Client: The target is the ATP-dependent Clp protease adapter protein ClpS from Treponema denticola.

Target sequence: MELKKQAQKGTIISEKFIEPENYRVILLNDDFTPMDFVVAVLISIFNKSQEEAETLMFKVHKTGQASVGIYVYDIATTKCFQVLTAAKNNNFPLQCKVEKV

Starting minibinder: GNARNRVNSDFLTEEVVEVILKSKNPRDFARRARRNPKAKKFYRTMKRGLKRLREKGNTRNADKVERYLFGPDFELLKRALEKARRQ

In silico complex, binder last:
């Protein structure tokens, strides 16, 4: 995306607001959110394969948290919002944070 | 530099949730958000996030967020947020 916007130079100067992918989305472990739900979130919201999602889910469980993707701020926040609302809709306390890399 | 020395997780703060819960519908939310700096930032961030998700071909997730914040599922969002506050 950033390279495509830079290729527009010389006609319209609209890419001066290109934002780097400098934010990680972090899932936090808790004792109540089912592992199956965490895997489902990673597949549907973060577009992970089943294998990747299981690996990340175990990392969250074992280390207390894990980075599940790096994005521009607007995408990172939007994905974190999706996690929080999906969790709340299912009565799970799963937490999600956005951290600058 | 030290761009990562702060955790930025306060985008859906209690103040922003309050603005959402007071809003009758997405149009009312847009109007109220303009008067509240934190809600305004949240609103703009989500709008830009939806645009960027669509640009990357992730229209399914963009559609879900749009329906919640800016469309017909706004009441479902309010119910979920209200329930979580009581816990």
């Amino acid at each position: 995306m950033e390279l495509k916007k830079q290729a527009q130079k010389g006609t319209i100067i609209s890419e001066k607001f290109i934002e780097p992918e400098n934010y990680r989305v972090i899932l936090l472990n808790d004792d109540f959110t089912p592992m199956d739900f965490v895997v489902a979130v990673l597949i549907s919201i973060f577009n992970k394969s089943q294998e990747e999602a299981e690996t990340l889910m175990f990392k969250v469980h074992k280390t207390g948290q894990a980075s599940v993707g790096i994005y521009v701020y607007d995408i990172a926040t939007t994905k974190c919002f999706q996690v929080l609302t999906a969790a709340k809709n299912n009565n799970f306390p799963l937490q999600c944070k956005v951290e600058k890399v | 530099g030290n761009a990562r020395n702060r955790v930025n997780s306060d985008f859906l703060t209690e103040e922003v949730v309050e603005v959402i819960l007071k809003s009758k519908n997405p149009r009312d939310f847009a109007r109220r958000a303009r008067r509240n700096p934190k809600a305004k930032k949240f609103y703009r961030t989500m709008k830009r996030g939806l645009k960027r998700l669509r640009e990357k071909g992730n229209t399914r997730n963009a559609d879900k967020v749009e329906r919640y914040l800016f469309g017909p599922d706004f009441e479902l969002l309010k119910r979920a947020l209200e329930k979580a506050r009581r816990q």

Consultant: The structures and binding changes discussed here are all predicted, not measured.

Client: If the binder takes R to Y at position 4, V to L at position 65 and L to A at position 81, does it lose grip?

Consultant: No, its predicted grip stays about the same, so the parent sequence stands. On binder helix 4, L65 meets the target's T78, F81 and Q82, as valine does. Binder A81 loses target K88, while Y4 reaches target E99 and K100, possibly compensating.

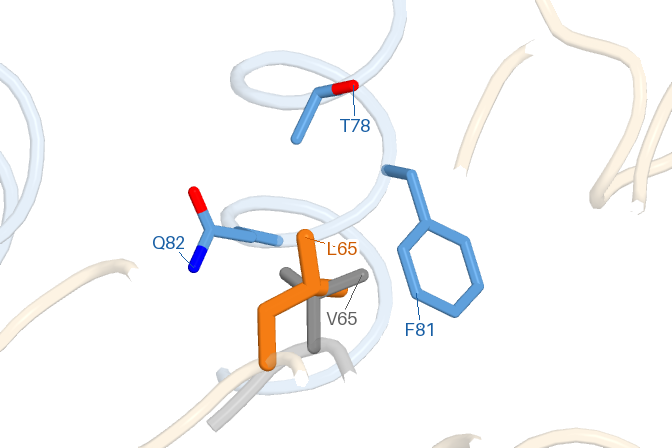
V to L at position 65, old side chain gray and new orange, with target T78, F81 and Q82 in blue. These views use one predicted model apiece and draw its polar contacts as dashes; the description keeps to bonds found in a majority of the models.

Client: With L to M at position 12, R to F at position 52 and Y to N at position 68, is binding tightened or loosened?

Consultant: Greatly loosened, by prediction, and the candidate cannot be placed reliably. Phenylalanine cannot reproduce the salt bridges from R52, on binder helix 3, to target E19 and D74, though the other changes may contribute.

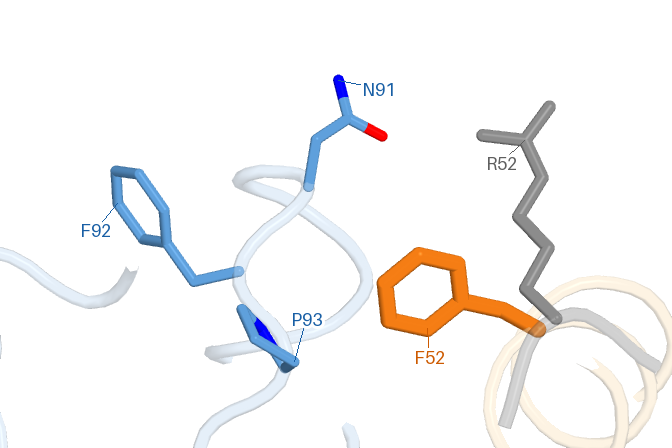
R to F at position 52, binders overlaid, with target N91, F92 and P93.

Client: Does a candidate with R to M at position 4, V to E at position 7 and G to F at position 49 bind less or more avidly?

Consultant: Far less avidly, the predictions say, with no dependable pose. Binder G49 lies close to target D74, I75 and T78, so a bulky ring may not fit.

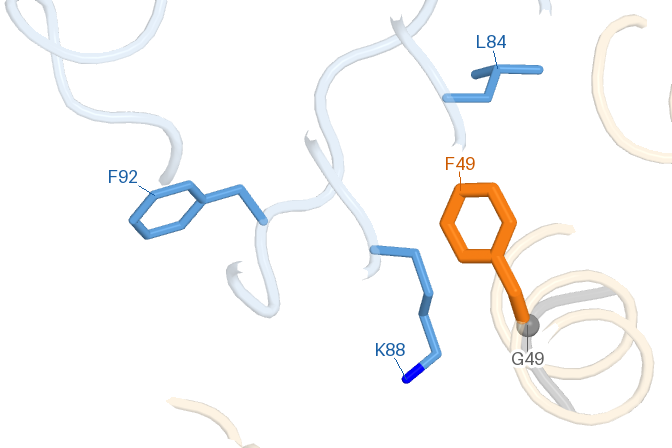
G to F at position 49, binders overlaid, with target L84, K88 and F92.

Client: How do R to D at position 6, T to K at position 45 and R to Y at position 52 affect the bound state?

Consultant: It is predicted to be greatly destabilised, its geometry uncertain. The binder gives up R52's charge, and lysine may crowd target Y73, D74 and T77, where the smaller threonine sits.

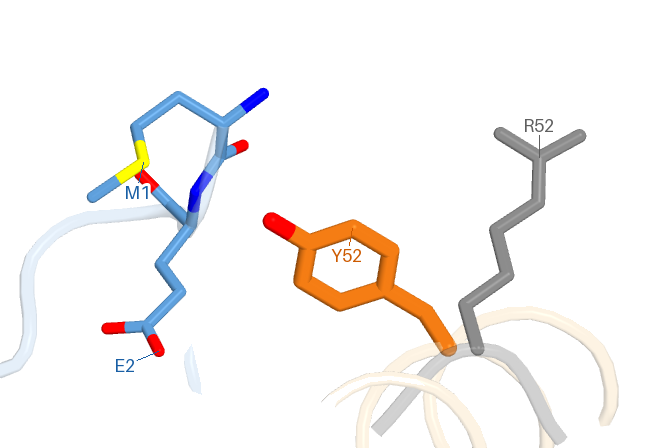
R to Y at position 52, binders overlaid, with target M1 and E2.

Client: Do M to L at position 46 and A to E at position 84 make a weaker binder?

Consultant: Not weaker, just about equivalent in prediction, so neither is kept. Binder L46 retains target T78 and F81 but loses T77. E84, on binder helix 5, adds a salt bridge to target K88, perhaps offsetting lost packing.

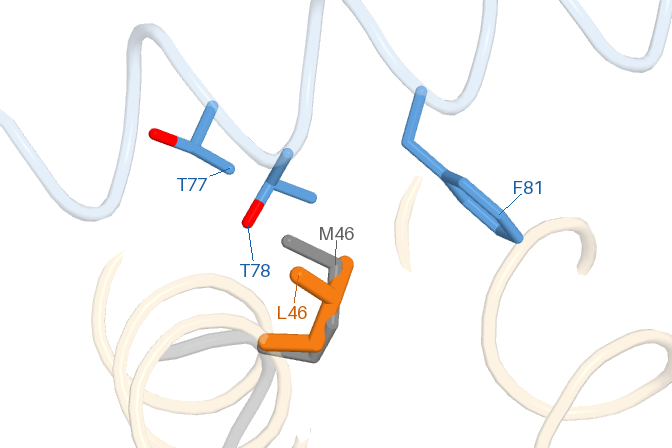
M to L at position 46, with target T77, T78 and F81.

Client: Would R to Q at position 6 and R to D at position 48 disrupt binding?

Consultant: Yes, predicted binding is severely disrupted. Binder R48 pairs with target D74, whereas aspartate puts like charges together. Repulsion is the likely cause, since binder R6 only grazes the target.

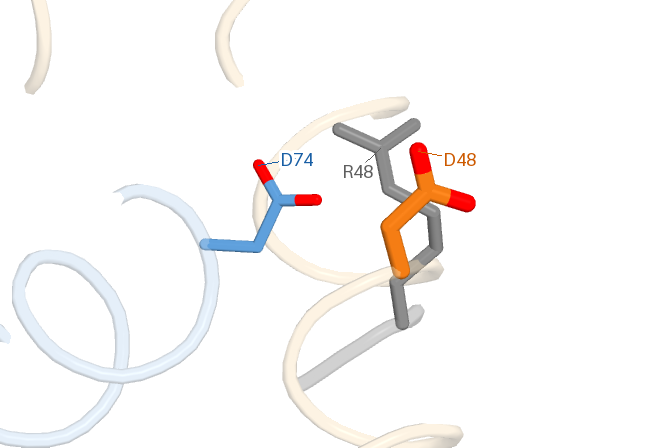
R to D at position 48, with target D74.

Client: Would a candidate with N to D at position 8 and Y to L at position 68 lose grip?

Consultant: No, its predicted grip tightens, and it becomes the parent sequence. The contacts don't explain why. Binder position 68 loses its hydrogen bond to target N89 and most contact with T85, while binder loop position 8 stays peripheral.

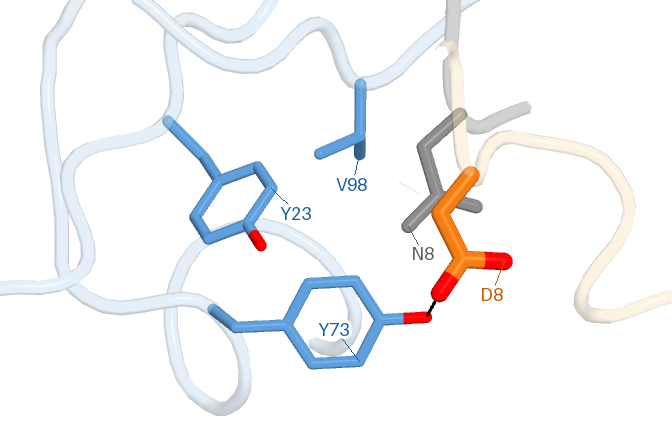
N to D at position 8, with target Y23, Y73 and V98.

Client: Do L to H at position 50 and R to N at position 52 tighten or loosen binding?

Consultant: They loosen it greatly, by prediction. Binder N52 still touches target I75 but, being neutral, forms no salt bridge with D74. That seems the likelier cause, as binder position 50 only brushes target T78 either way.

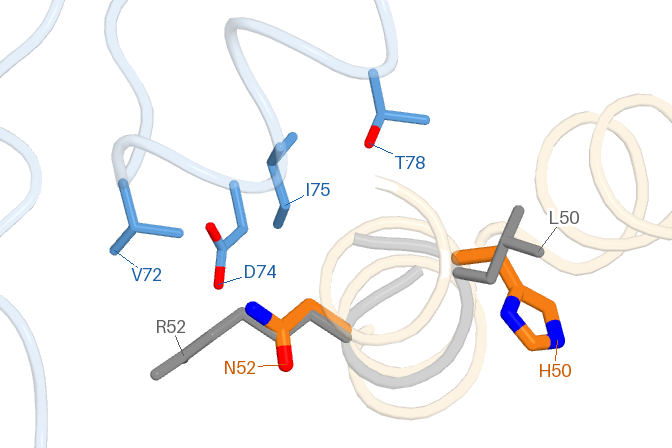
L to H at position 50 and R to N at position 52, with target D74, I75 and T78.

Client: With V to F at position 7 and N to E at position 58, is binding less or more avid?

Consultant: More avid, as modelled, and both loop changes join the parent sequence. Binder E58 turns a glancing contact with target K79 into a salt bridge and hydrogen-bonds to target N47. This plausibly drives the gain, since binder position 7 loses its contact with target E99.

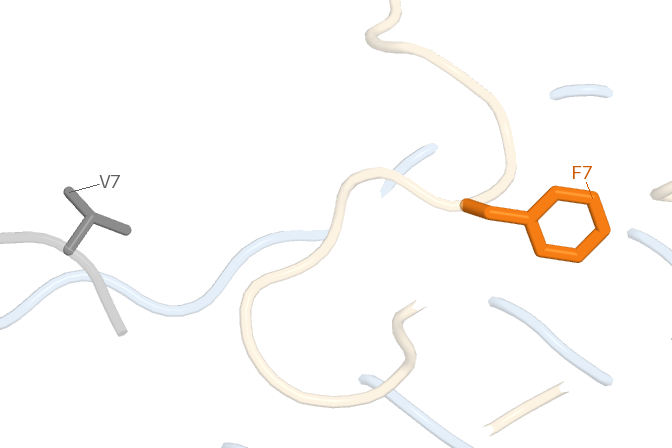
V to F at position 7, with the old binder overlaid on the new pose.

Client: What do L to V at position 50, A to I at position 80 and K to E at position 83 do to the bound state?

Consultant: It is predicted to be slightly stabilised, so this becomes the parent sequence. Binder I80 offers target K88 and N89 more surface than alanine, which may help. Binder positions 50 and 83 remain marginal contacts.

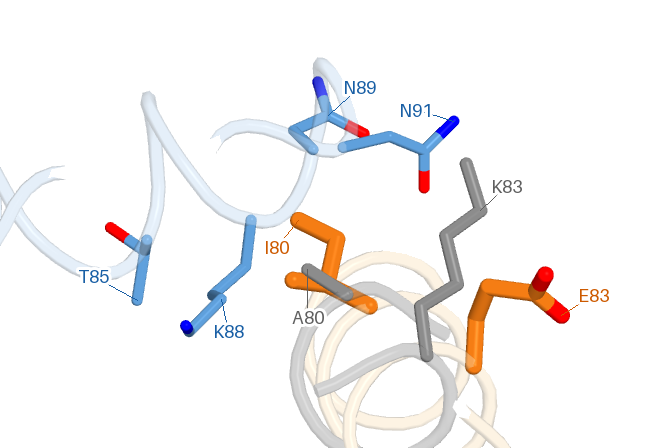
A to I at position 80 and K to E at position 83, with target K88, N89 and N91.

Client: Is the binder weaker with F to Y at position 11 and L to Y at position 12?

Consultant: Not weaker, just comparable in prediction, and the parent sequence stays. Binder Y11 hydrogen-bonds to the backbone of target T77 but leaves C80, F81 and L84. Its loop neighbour Y12 covers target F81 and L84, perhaps making up the difference.

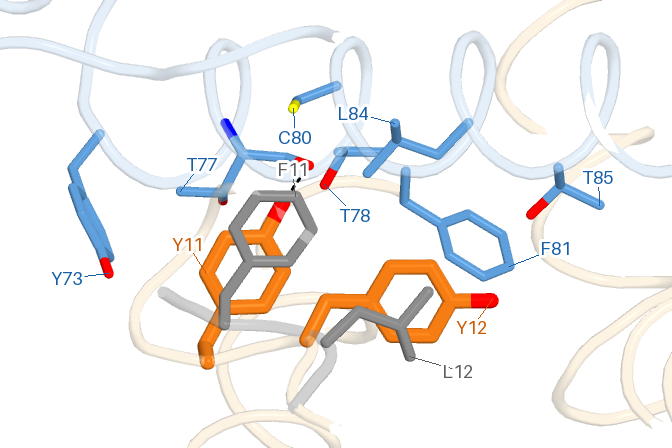
F to Y at position 11 and L to Y at position 12, with target T77, F81 and L84.

Client: Would F to I at position 11 and T to N at position 45 disrupt binding?

Consultant: No, predicted binding looks undisturbed, though neither is kept. Binder I11 retains only target T77 and C80, and binder N45 only target Y73. Binder R48's salt bridge also disappears, suggesting that losing it costs less than reversing the charge.

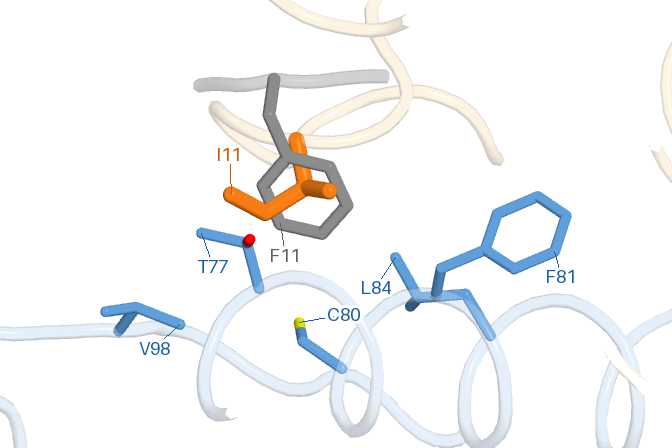
F to I at position 11, with target T77, C80, F81 and L84.

Client: With R to E at position 6 and N to Y at position 61, would the binder lose grip?

Consultant: Yes, its predicted grip loosens. On binder helix 4, N61 hydrogen-bonds to target Q82 and the backbone of S44 and I45. Tyrosine packs there but bonds only to S44, so the compact amide probably fits better.

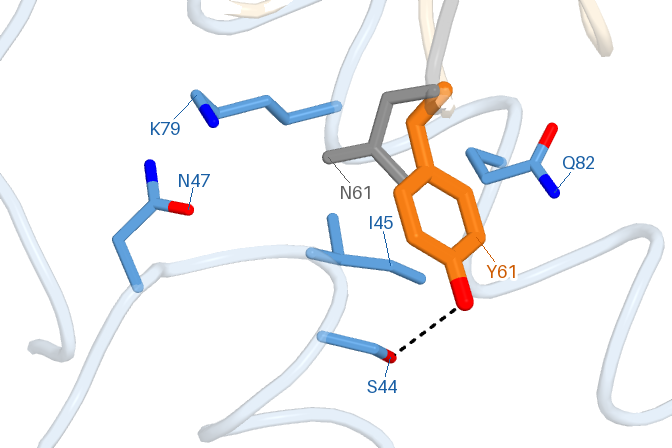
N to Y at position 61, with target S44, I45 and Q82.

Client: With R to V at position 52 and L to D at position 53, is binding tightened or loosened?

Consultant: Sharply loosened, by prediction, with no trustworthy placement. Valine cannot form salt bridges to target E19 and D74, and aspartate replaces a hydrophobic partner of target I75 with a charge. Either could be responsible.

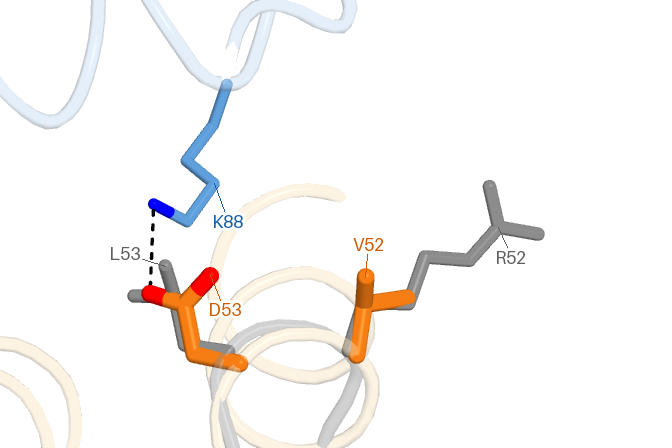
R to V at position 52 and L to D at position 53, binders overlaid, with target K88.

Client: Does a candidate with A to V at position 3, N to D at position 36 and K to I at position 64 bind less or more avidly?

Consultant: About equally avidly, as modelled, so the parent sequence stands. Neither loop change makes lasting contact. Binder I64 settles against target Q82, while binder K56 loses target E21 and I75, possibly an even trade.

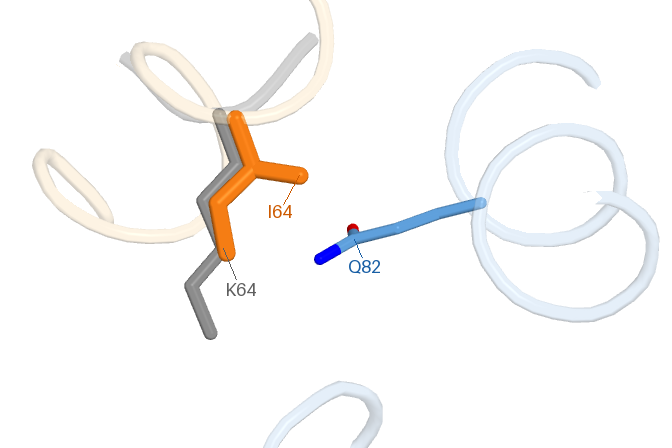
K to I at position 64, with target Q82.

Client: How do E to T at position 58 and E to Y at position 83 affect the bound state?

Consultant: It is predicted to be destabilised. Binder T58 loses the salt bridge to target K79 and the hydrogen bond to N47. That probably explains it, since binder position 83 only skims target N91 either way.

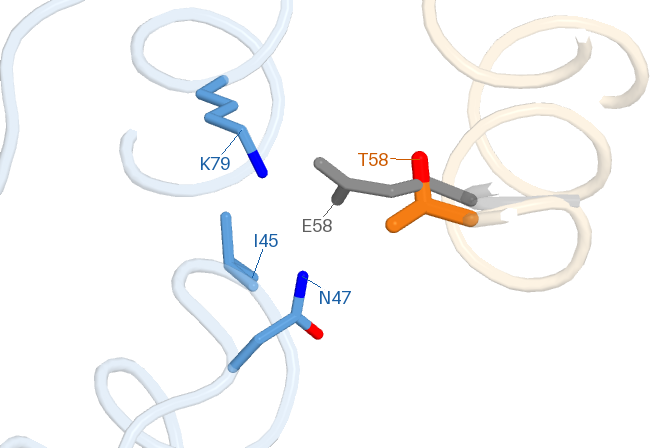
E to T at position 58, with target I45, N47 and K79.

Client: Which design is best overall?

Consultant: The one carrying F7, D8, V50, E58, L68, I80 and E83, which is predicted to bind far better than the start, with a confidently modelled interface.

Its sequence: GNARNRFDSDFLTEEVVEVILKSKNPRDFARRARRNPKAKKFYRTMKRGVKRLREKGETRNADKVERLLFGPDFELLKRILEEARRQ

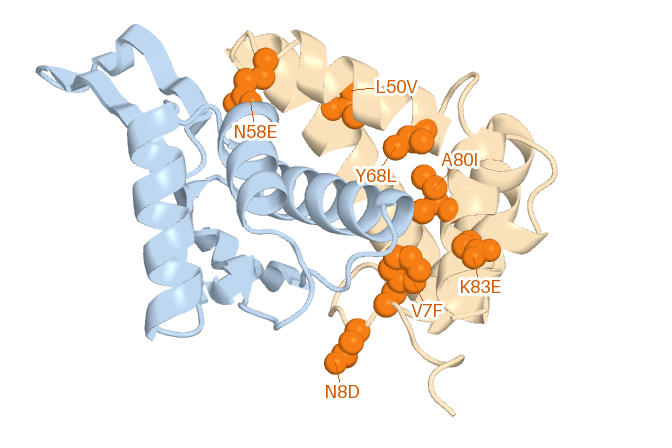
The whole final complex, target pale blue and binder pale orange, with changed side chains as orange spheres.

Client: What does this target want from a binder?

Consultant: The predictions favor complementary charges: binder R48 and R52 facing target D74, with R52 also reaching target E19, and binder E58 facing target K79. They favor a small amide at binder position 61, and hydrophobic side chains at binder positions 11, 12, 42, 46, 65, 69 and 77 around target F81, with some latitude at 11, 12, 46 and 65.

Because the changes come in groups, individual roles are inferences. Still, the predictions argue against replacing binder R52, placing acids at 48 or 53, removing the charge at 58, or putting bulky rings at 49 or 61.